Interviewer: Which part of the target does this antibody cover?

Designer: The target is a DUF4911 domain-containing protein from an unclassified Caudoviricetes phage. The antibody sits on a helix crowded with arginine and lysine, with aromatic residues further along it and a serine-rich loop beside it. The starting binder answers with many acidic and aromatic side chains. Every structure here, and every effect on binding, comes from a computational model and not from an experiment.

Interviewer: These are the sequences, numbered sequentially along each chain rather than by an antibody scheme.
Target: MLEFKIKCVRGRRMYKLFSFLREVLYGRGVISSTVIDWELGEITLSIFAPGEEETLTEEIKQYCEQHSSLTFLS
Starting design, heavy-chain then light-chain: VH: QVQLQESGAEVMKPGASVKISCKATGYINTNYDMEWVKQRPGHGLEWIGEIELFYGFIYYNEKFKGKATFTADTSSNTAYMQLSSLTSEDSAVYYCARDNDENVYWGQGTTLTVSS VL: DIELTQSPATLSVTPGDSVSLSCRASQSVNNDLHWYQQKSHESPRLLIKYANELASGIPSRFSGSGSGTDFTLSINSVETEDFGMYFCQQVLSYPLTFGGGTKLEIK

Predicted starting complex, target first:
Amino acid sequence: MLEFKIKCVRGRRMYKLFSFLREVLYGRGVISSTVIDWELGEITLSIFAPGEEETLTEEIKQYCEQHSSLTFLS
Amino acid sequence: QVQLQESGAEVMKPGASVKISCKATGYINTNYDMEWVKQRPGHGLEWIGEIELFYGFIYYNEKFKGKATFTADTSSNTAYMQLSSLTSEDSAVYYCARDNDENVYWGQGTTLTVSS
Amino acid sequence: DIELTQSPATLSVTPGDSVSLSCRASQSVNNDLHWYQQKSHESPRLLIKYANELASGIPSRFSGSGSGTDFTLSINSVETEDFGMYFCQQVLSYPLTFGGGTKLEIK
Repeated sequence: MLEFKIKCVRGRRMYKLFSFLREVLYGRGVISSTVIDWELGEITLSIFAPGEEETLTEEIKQYCEQHSSLTFLS
Repeated sequence: QVQLQESGAEVMKPGASVKISCKATGYINTNYDMEWVKQRPGHGLEWIGEIELFYGFIYYNEKFKGKATFTADTSSNTAYMQLSSLTSEDSAVYYCARDNDENVYWGQGTTLTVSS
Repeated sequence: DIELTQSPATLSVTPGDSVSLSCRASQSVNNDLHWYQQKSHESPRLLIKYANELASGIPSRFSGSGSGTDFTLSINSVETEDFGMYFCQQVLSYPLTFGGGTKLEIK
């Protein structure tokens, strides 16, 4: 079970983040939980992706690094 | 500084298709969205949609679904918009704009004239 | 779609005057509102991002304020190069939308 925390300061980018996650997880895993702290703009994701953990972590981190409104926290 | 260069002005007949290009040059070190905007004389600015250049996310304004199609060539930092089944209502200036969540830079505009 | 209503439609001023332009949204857009200037035969230029952040290279006589549904662009001591069109844009919700614009013209 992967768990990520992502800071997102723009609402439209959050929509694109979830669109990216839907595409990258297709056939590889599922989001098992989503917790959003609207005051902080923080998203905590739990992802079930057996056998894909290292690859998915790198892909998600790389996506966050490409967008200044996203910060990969953990 | 980033610069956006759009393809040149086009004169087209009704029913044709046209493909407008938008090439980004200069300091490009982040992924970005390419926005497309229509402006007609006496009308305001209409947002057509956007394409996320490196991850392929696309969103079309419902008013332009079936009219506009976005593609991109990430190796050349070029985005494309194709307009199909042209009518006189498509005569406008078309802008591309680069949005990297921090700044928005605009192309010079492409004038499209659709006349019989 | 979120409608943005700009007022006034036209504002006639003398260089040196200070002015305020209004943008009102049909529903809250938080602070996700940009202001653009467009001079005749030119593309838009970003002035203010996210309601109140001055864009790079923009003179400090421009400022933005407001949040939610009511936004203001202020120009302190208008200069001759400031005449032209001003648009607001909300960037919170799809589809992104622009206001109808305010024309700033010389009296």
The first design carries two mutations, heavy-chain Asp99Ser and light-chain Leu92Asn. How does it fare?

Designer: Its predicted affinity is higher, so it becomes the best design so far. In the third heavy-chain loop, Asp99 forms a salt bridge with target Arg12, and Ser99 hardly reaches it. In the third light-chain loop, Leu92 makes little contact, while Asn92 forms a backbone-to-backbone hydrogen bond with Arg12. Heavy-chain Glu35 and Glu50 also face Arg12, which may be why losing one acid is tolerable. The two mutations are not separated.

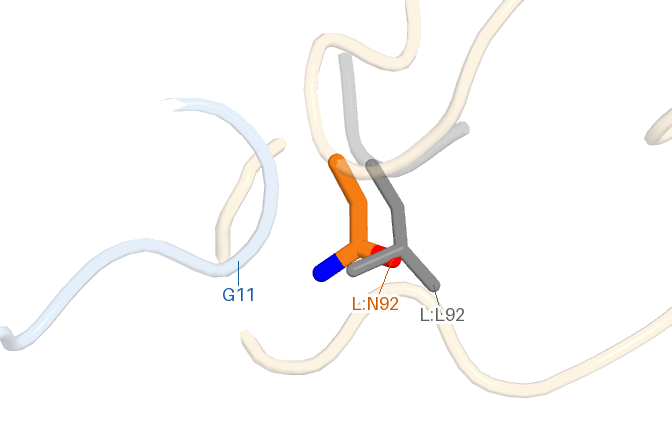
Light-chain Leu92Asn beside target Gly11, with the old side chain gray, the new one orange and the target blue. These views use one predicted model apiece and draw its polar contacts as dashes; the text counts only contacts that most of the models share.

Interviewer: From that design, what do heavy-chain Glu50Met and Asp101Glu do together?

Designer: The pair is predicted to bind far more weakly, and the best design so far stands. Glu50, in the second heavy-chain loop, bridges target Arg12 and Lys16. Asp101 bridges Arg13 and hydrogen-bonds with Ser68 and Ser69. The model cannot place the new complex reliably, so its contacts are unreadable. Methionine has no charge to offer Arg12 and Lys16, a likely part of the loss, but the pair hides each share.

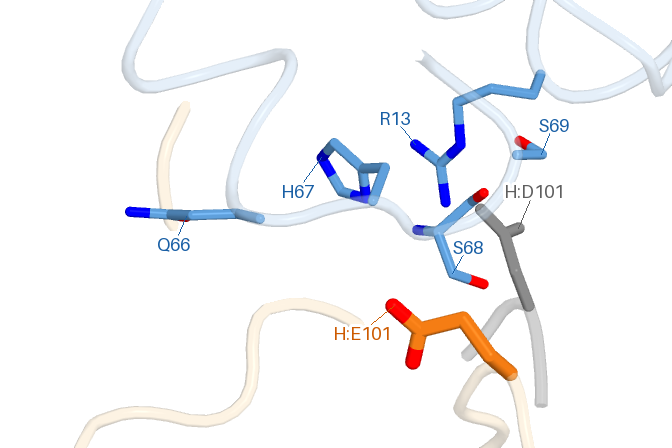
Heavy-chain Asp101Glu laid onto the earlier design's pose, near target Arg13, Gln66, His67, Ser68 and Ser69.

Interviewer: Now a single mutation in the third light-chain loop, Tyr94Gln.

Designer: This design underperforms in silico and is set aside. Tyr94 lies against target Arg12 and Tyr15; Gln94 keeps only the Tyr15 contact. Glutamine lacks the broad aromatic ring that probably lets tyrosine cover both.

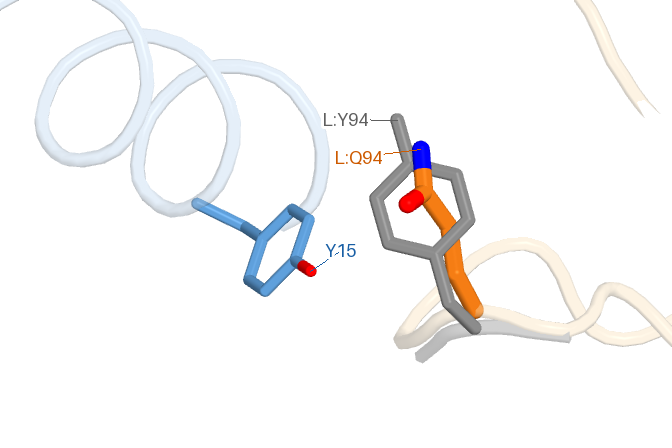
Light-chain Tyr94Gln near target Tyr15, with the old binder laid onto the new pose.

Interviewer: What about heavy-chain Asp101Ser with light-chain Tyr94His, again on the best design so far?

Designer: It is much less likely to bind, by the model, so nothing is carried forward. Asp101 has its salt bridge to target Arg13 and its hydrogen bonds to the serine loop, while Tyr94 covers Arg12 and Tyr15. No dependable pose emerges for the replacements. Serine is neutral and cannot bridge Arg13, which plausibly hurts, though histidine's contribution is not isolated.

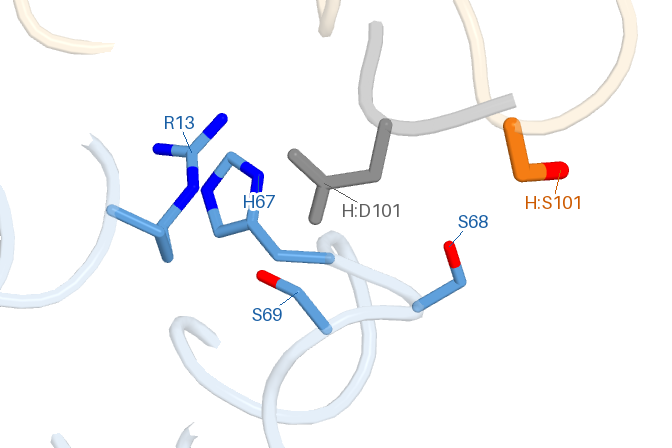
Heavy-chain Asp101Ser laid onto the earlier design's pose, near target Arg13, His67, Ser68 and Ser69.

Interviewer: The next pair is heavy-chain Glu102Asp and light-chain Ser93Arg, both in third loops.

Designer: Predicted affinity increases, and this becomes the best design so far. Asp102 keeps the hydrogen bond Glu102 has with target Ser68 but gives up some packing there. Ser93 has no steady contact, whereas Arg93 lies against Tyr15. The longer arginine may add useful contact, but the design does not show which mutation helps. Nearby, heavy-chain Phe57 shifts from Tyr15 and Lys16 towards Phe20 and Glu23.

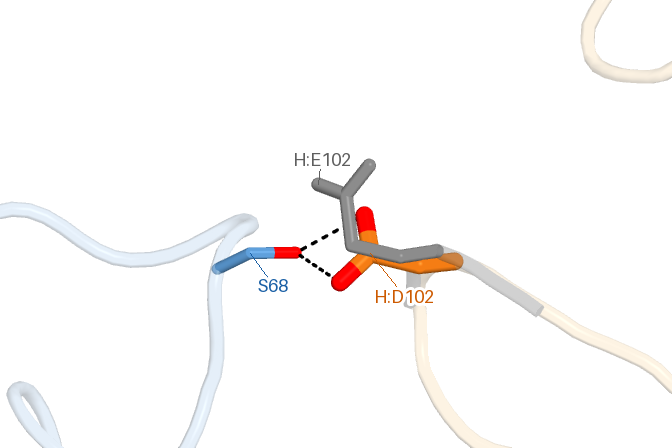
Heavy-chain Glu102Asp beside target Ser68.

Interviewer: With Asp102 and Arg93 kept, what does heavy-chain Tyr55Arg do?

Designer: Predicted affinity is essentially unchanged, so the best design so far keeps its tyrosine. Tyr55, in the second heavy-chain loop, packs against target Phe20 and Tyr63. Arg55 still touches Phe20, and it gains a salt bridge with Glu23 and a hydrogen bond with Ser19. The new polar contacts perhaps offset the lost aromatic one.

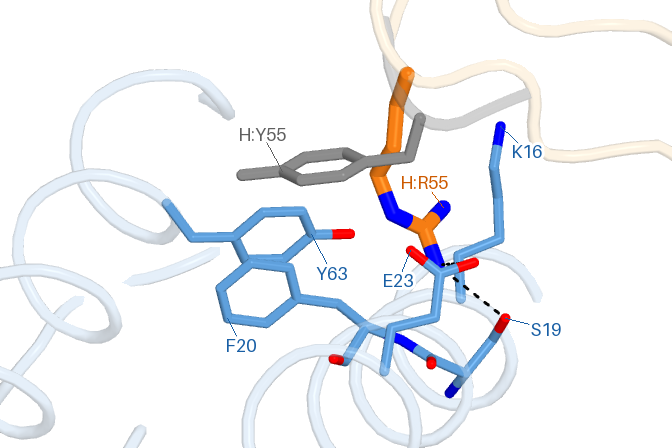
Heavy-chain Tyr55Arg near target Lys16, Ser19, Phe20, Glu23 and Tyr63.

Interviewer: And heavy-chain Glu52Pro together with light-chain Asn92Thr?

Designer: By the model, affinity drops sharply, and both mutations are dropped. Glu52 has a salt bridge with target Arg13, while Pro52 has no steady contact. Thr92 loses the backbone link that Asn92 has with Arg12. Proline cannot replace glutamate's charge, a probable cost, but the two losses arrive together.

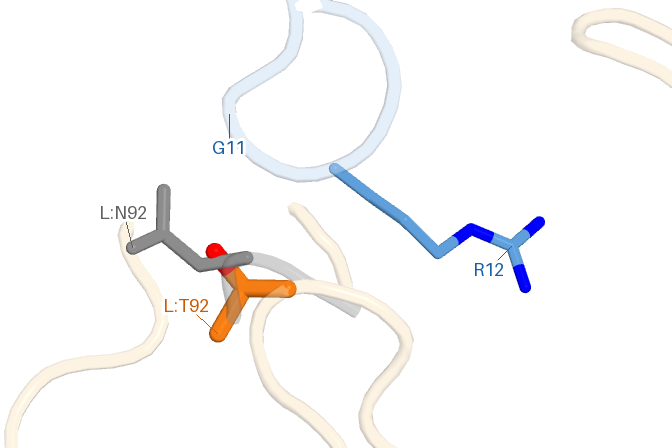
Light-chain Asn92Thr near target Gly11 and Arg12.

Interviewer: Two light-chain neighbours change next, Val91Asp and Arg93Gln.

Designer: The design is predicted to bind more weakly and is not kept. On paper Asp91 looks attractive, because it gains a salt bridge and a backbone hydrogen bond with target Arg12, which Val91 hardly meets. Gln93, however, makes less of Tyr15 than Arg93 does, and light-chain Asp32 loses its salt bridge with Arg10. That lost charge pairing may outweigh the gain, though the contacts don't settle it.

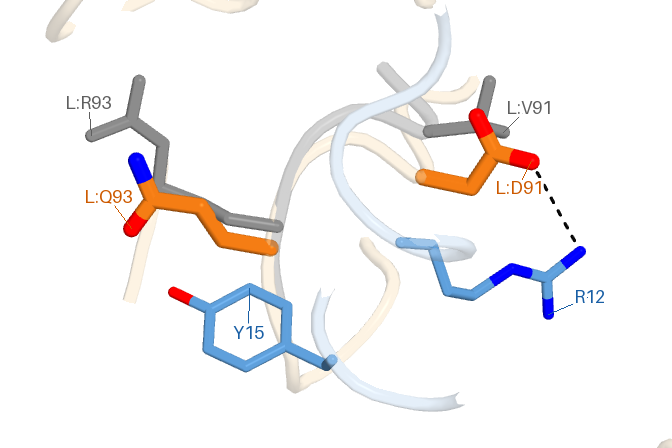
Light-chain Val91Asp and Arg93Gln near target Arg12 and Tyr15.

Interviewer: What if two tryptophans enter the second heavy-chain loop, as Glu52Trp and Tyr59Trp?

Designer: It underperforms by a wide margin in silico, leaving the best design so far in place. Glu52 bridges target Arg13; Tyr59 packs on Lys16 and hydrogen-bonds with Ser19. The model finds no trustworthy arrangement for the tryptophans. Trp52 is bulky and uncharged, a poor substitute for an acid facing arginine, but Trp59 could be just as much to blame.

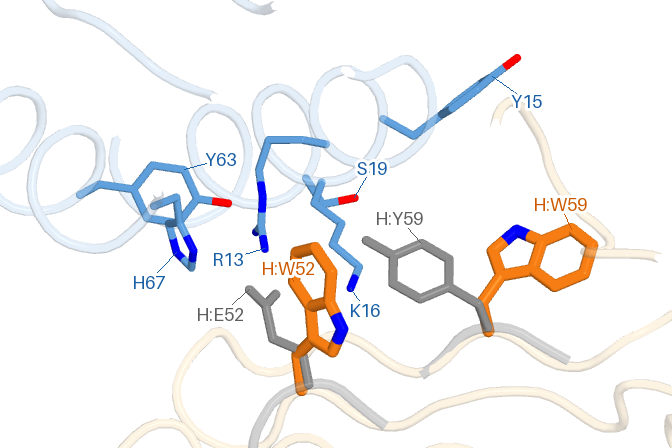
Heavy-chain Glu52Trp and Tyr59Trp laid onto the earlier design's pose, near target Arg13, Tyr15, Lys16, Ser19, Tyr63 and His67.

Interviewer: Next come heavy-chain Asp33Asn and Asp101Glu.

Designer: Predicted affinity is far lower, so neither is carried forward. Asp33, in the first heavy-chain loop, forms a salt bridge with target Lys16, and Asp101 holds Arg13 and Ser69. The new pose is too uncertain to read. Asparagine is close to aspartate in size but neutral, so the missing charge at position 33 is a reasonable suspect, not a proven one.

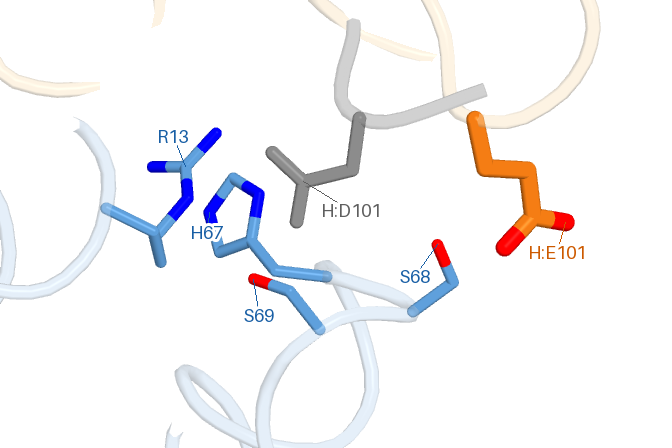
Heavy-chain Asp101Glu laid onto the earlier design's pose, near target Arg13, His67, Ser68 and Ser69.

Interviewer: Heavy-chain Asp101Ser returns, this time with light-chain Tyr94Leu.

Designer: The model makes this design far less likely to bind, and it is rejected. The same contacts are at stake: Asp101 with target Arg13 and Ser69, Tyr94 with Arg12 and Tyr15. Again no reliable pose replaces them. Serine removes the charge facing Arg13 and leucine removes an aromatic ring, so either could contribute.

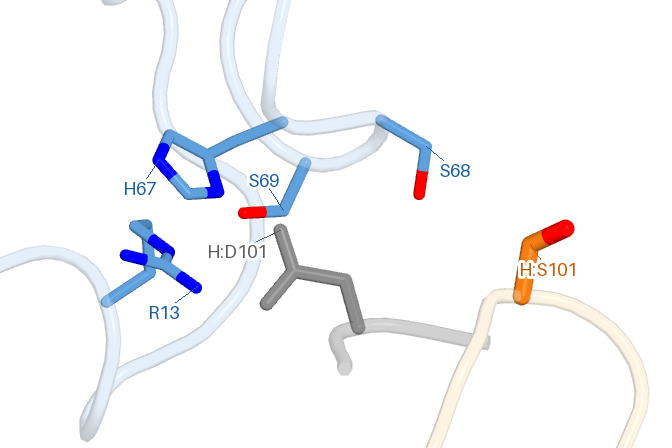
Heavy-chain Asp101Ser laid onto the earlier design's pose, near target Arg13, His67, Ser68 and Ser69.

Interviewer: And Tyr94Leu with heavy-chain Phe57Tyr instead?

Designer: Much weaker binding is predicted, and the best design so far remains. Tyr57 keeps Phe57's contacts with target Phe20 and Glu23 but loses Ser19. Leu94 still meets Tyr15 but no longer Arg12. The smaller, non-aromatic leucine probably covers less of the surface; how much Phe57Tyr adds to the loss is unknown.

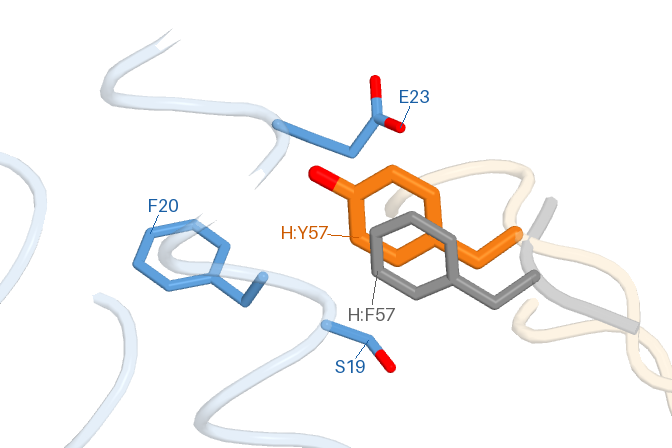
Heavy-chain Phe57Tyr near target Ser19, Phe20 and Glu23.

Interviewer: What does heavy-chain Ile58Leu do by itself?

Designer: It outperforms its parent in silico and becomes the best design so far. Neither Ile58 nor Leu58 steadily touches the target, so direct contact does not explain the gain. Around it, Asp33 packs on target Lys16, Asp101 adds a hydrogen bond to the backbone of Ser68, and the backbone of light-chain Tyr94 bonds with Tyr15. A subtle change in how the loop is supported is possible, but that is only an inference.

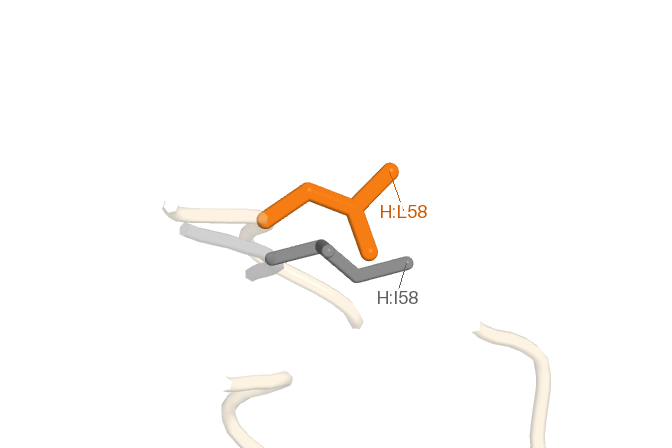
Heavy-chain Ile58Leu, with no target residue close enough to be drawn.

Interviewer: With Leu58 in place, Asp101Glu is tried alone.

Designer: Predicted binding barely moves, so Asp101 stays. Glu101 keeps the salt bridge with target Arg13 and the hydrogen bonds with Ser68 and Ser69, losing only some packing on Ser69. The preserved negative charge likely accounts for the tolerance. It also hints that Glu50Met and Asp33Asn did much of the damage in the earlier pairs, although those were built on earlier designs.

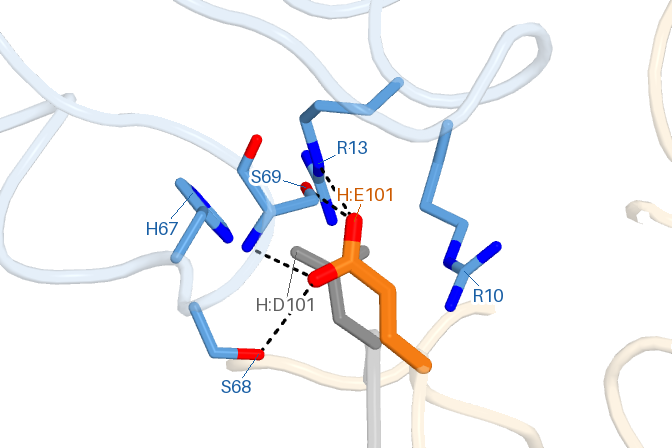
Heavy-chain Asp101Glu near target Arg10, Arg13, His67, Ser68 and Ser69.

Interviewer: How about heavy-chain Asp102Tyr with light-chain Leu96Gln?

Designer: Predicted affinity decreases, and the pair is not adopted. Tyr102 retains the hydrogen bond with target Ser68 and even packs on it. Leu96 packs on Arg12, but Gln96 scarcely meets it. The more polar glutamine may be the weaker packing partner, yet the mutations are not tested apart.

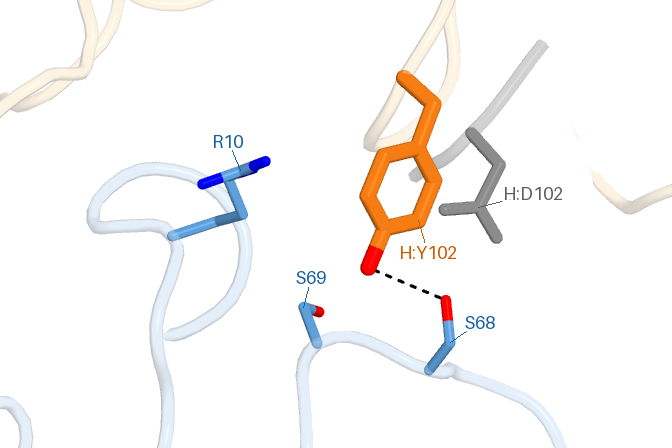
Heavy-chain Asp102Tyr near target Arg10, Ser68 and Ser69.

Interviewer: And heavy-chain Tyr55Met with light-chain Arg93Glu?

Designer: This one is predicted to bind far more weakly, so it too is set aside. Tyr55 packs on target Phe20 and Glu23; Met55 keeps only Phe20. Glu93 actually packs on Tyr15 more than Arg93 does, so that contact cannot explain the drop. Methionine's narrower reach is one possible reason, with the effect of reversing the charge at position 93 unresolved.

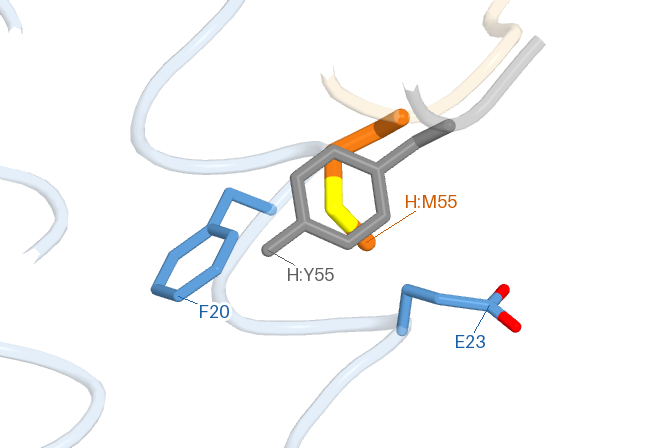
Heavy-chain Tyr55Met near target Phe20 and Glu23.

Interviewer: Which design stands at the end?

Designer: The one completed by Ile58Leu. It carries heavy-chain Ile58Leu, Asp99Ser and Glu102Asp, plus light-chain Leu92Asn and Ser93Arg, and its predicted affinity is far higher than the start's.
Final design, heavy-chain then light-chain: VH: QVQLQESGAEVMKPGASVKISCKATGYINTNYDMEWVKQRPGHGLEWIGEIELFYGFLYYNEKFKGKATFTADTSSNTAYMQLSSLTSEDSAVYYCARSNDDNVYWGQGTTLTVSS VL: DIELTQSPATLSVTPGDSVSLSCRASQSVNNDLHWYQQKSHESPRLLIKYANELASGIPSRFSGSGSGTDFTLSINSVETEDFGMYFCQQVNRYPLTFGGGTKLEIK

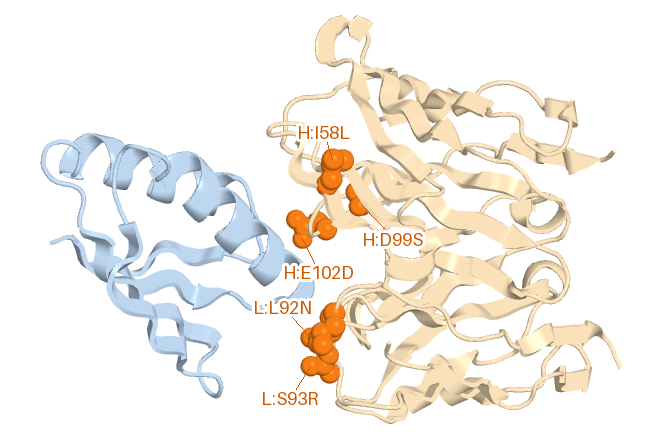
The whole final complex, target pale blue and binder pale orange, with side chains that differ from the start as orange spheres.

Interviewer: So what does this target want from a binder?

Designer: The predictions favor acids facing its basic helix. In the heavy-chain, Asp33 meets target Lys16, Glu35 meets Arg12, Glu50 meets both, and Asp101 meets Arg13 and the serine loop. Position 101 accepts glutamate when changed alone, while serine there appears only in pairs that fare far worse. Glu52 looks worth keeping, though its salt bridge comes and goes between models. Not every acid is essential: Asp99 gives way to serine in a better design.

In the light-chain, Asp32 and Glu53 pair with target Arg10, and Tyr50 packs on it. Tyr94 should stay a tyrosine: glutamine alone weakens predicted binding, and histidine and leucine appear only in much weaker pairs. Leu96 gives Arg12 a greasy partner. At heavy-chain position 55, a side chain reaching both Phe20 and Glu23 seems to suit, whether tyrosine or arginine. Phe57 and Tyr59 complete that aromatic patch.

What to avoid, then, is neutralizing the acids that face arginine and lysine, or shrinking Tyr94. Two cautions remain: many losses come from paired mutations, so individual blame is uncertain, and Ile58Leu shows that a residue without target contact can still matter to the prediction.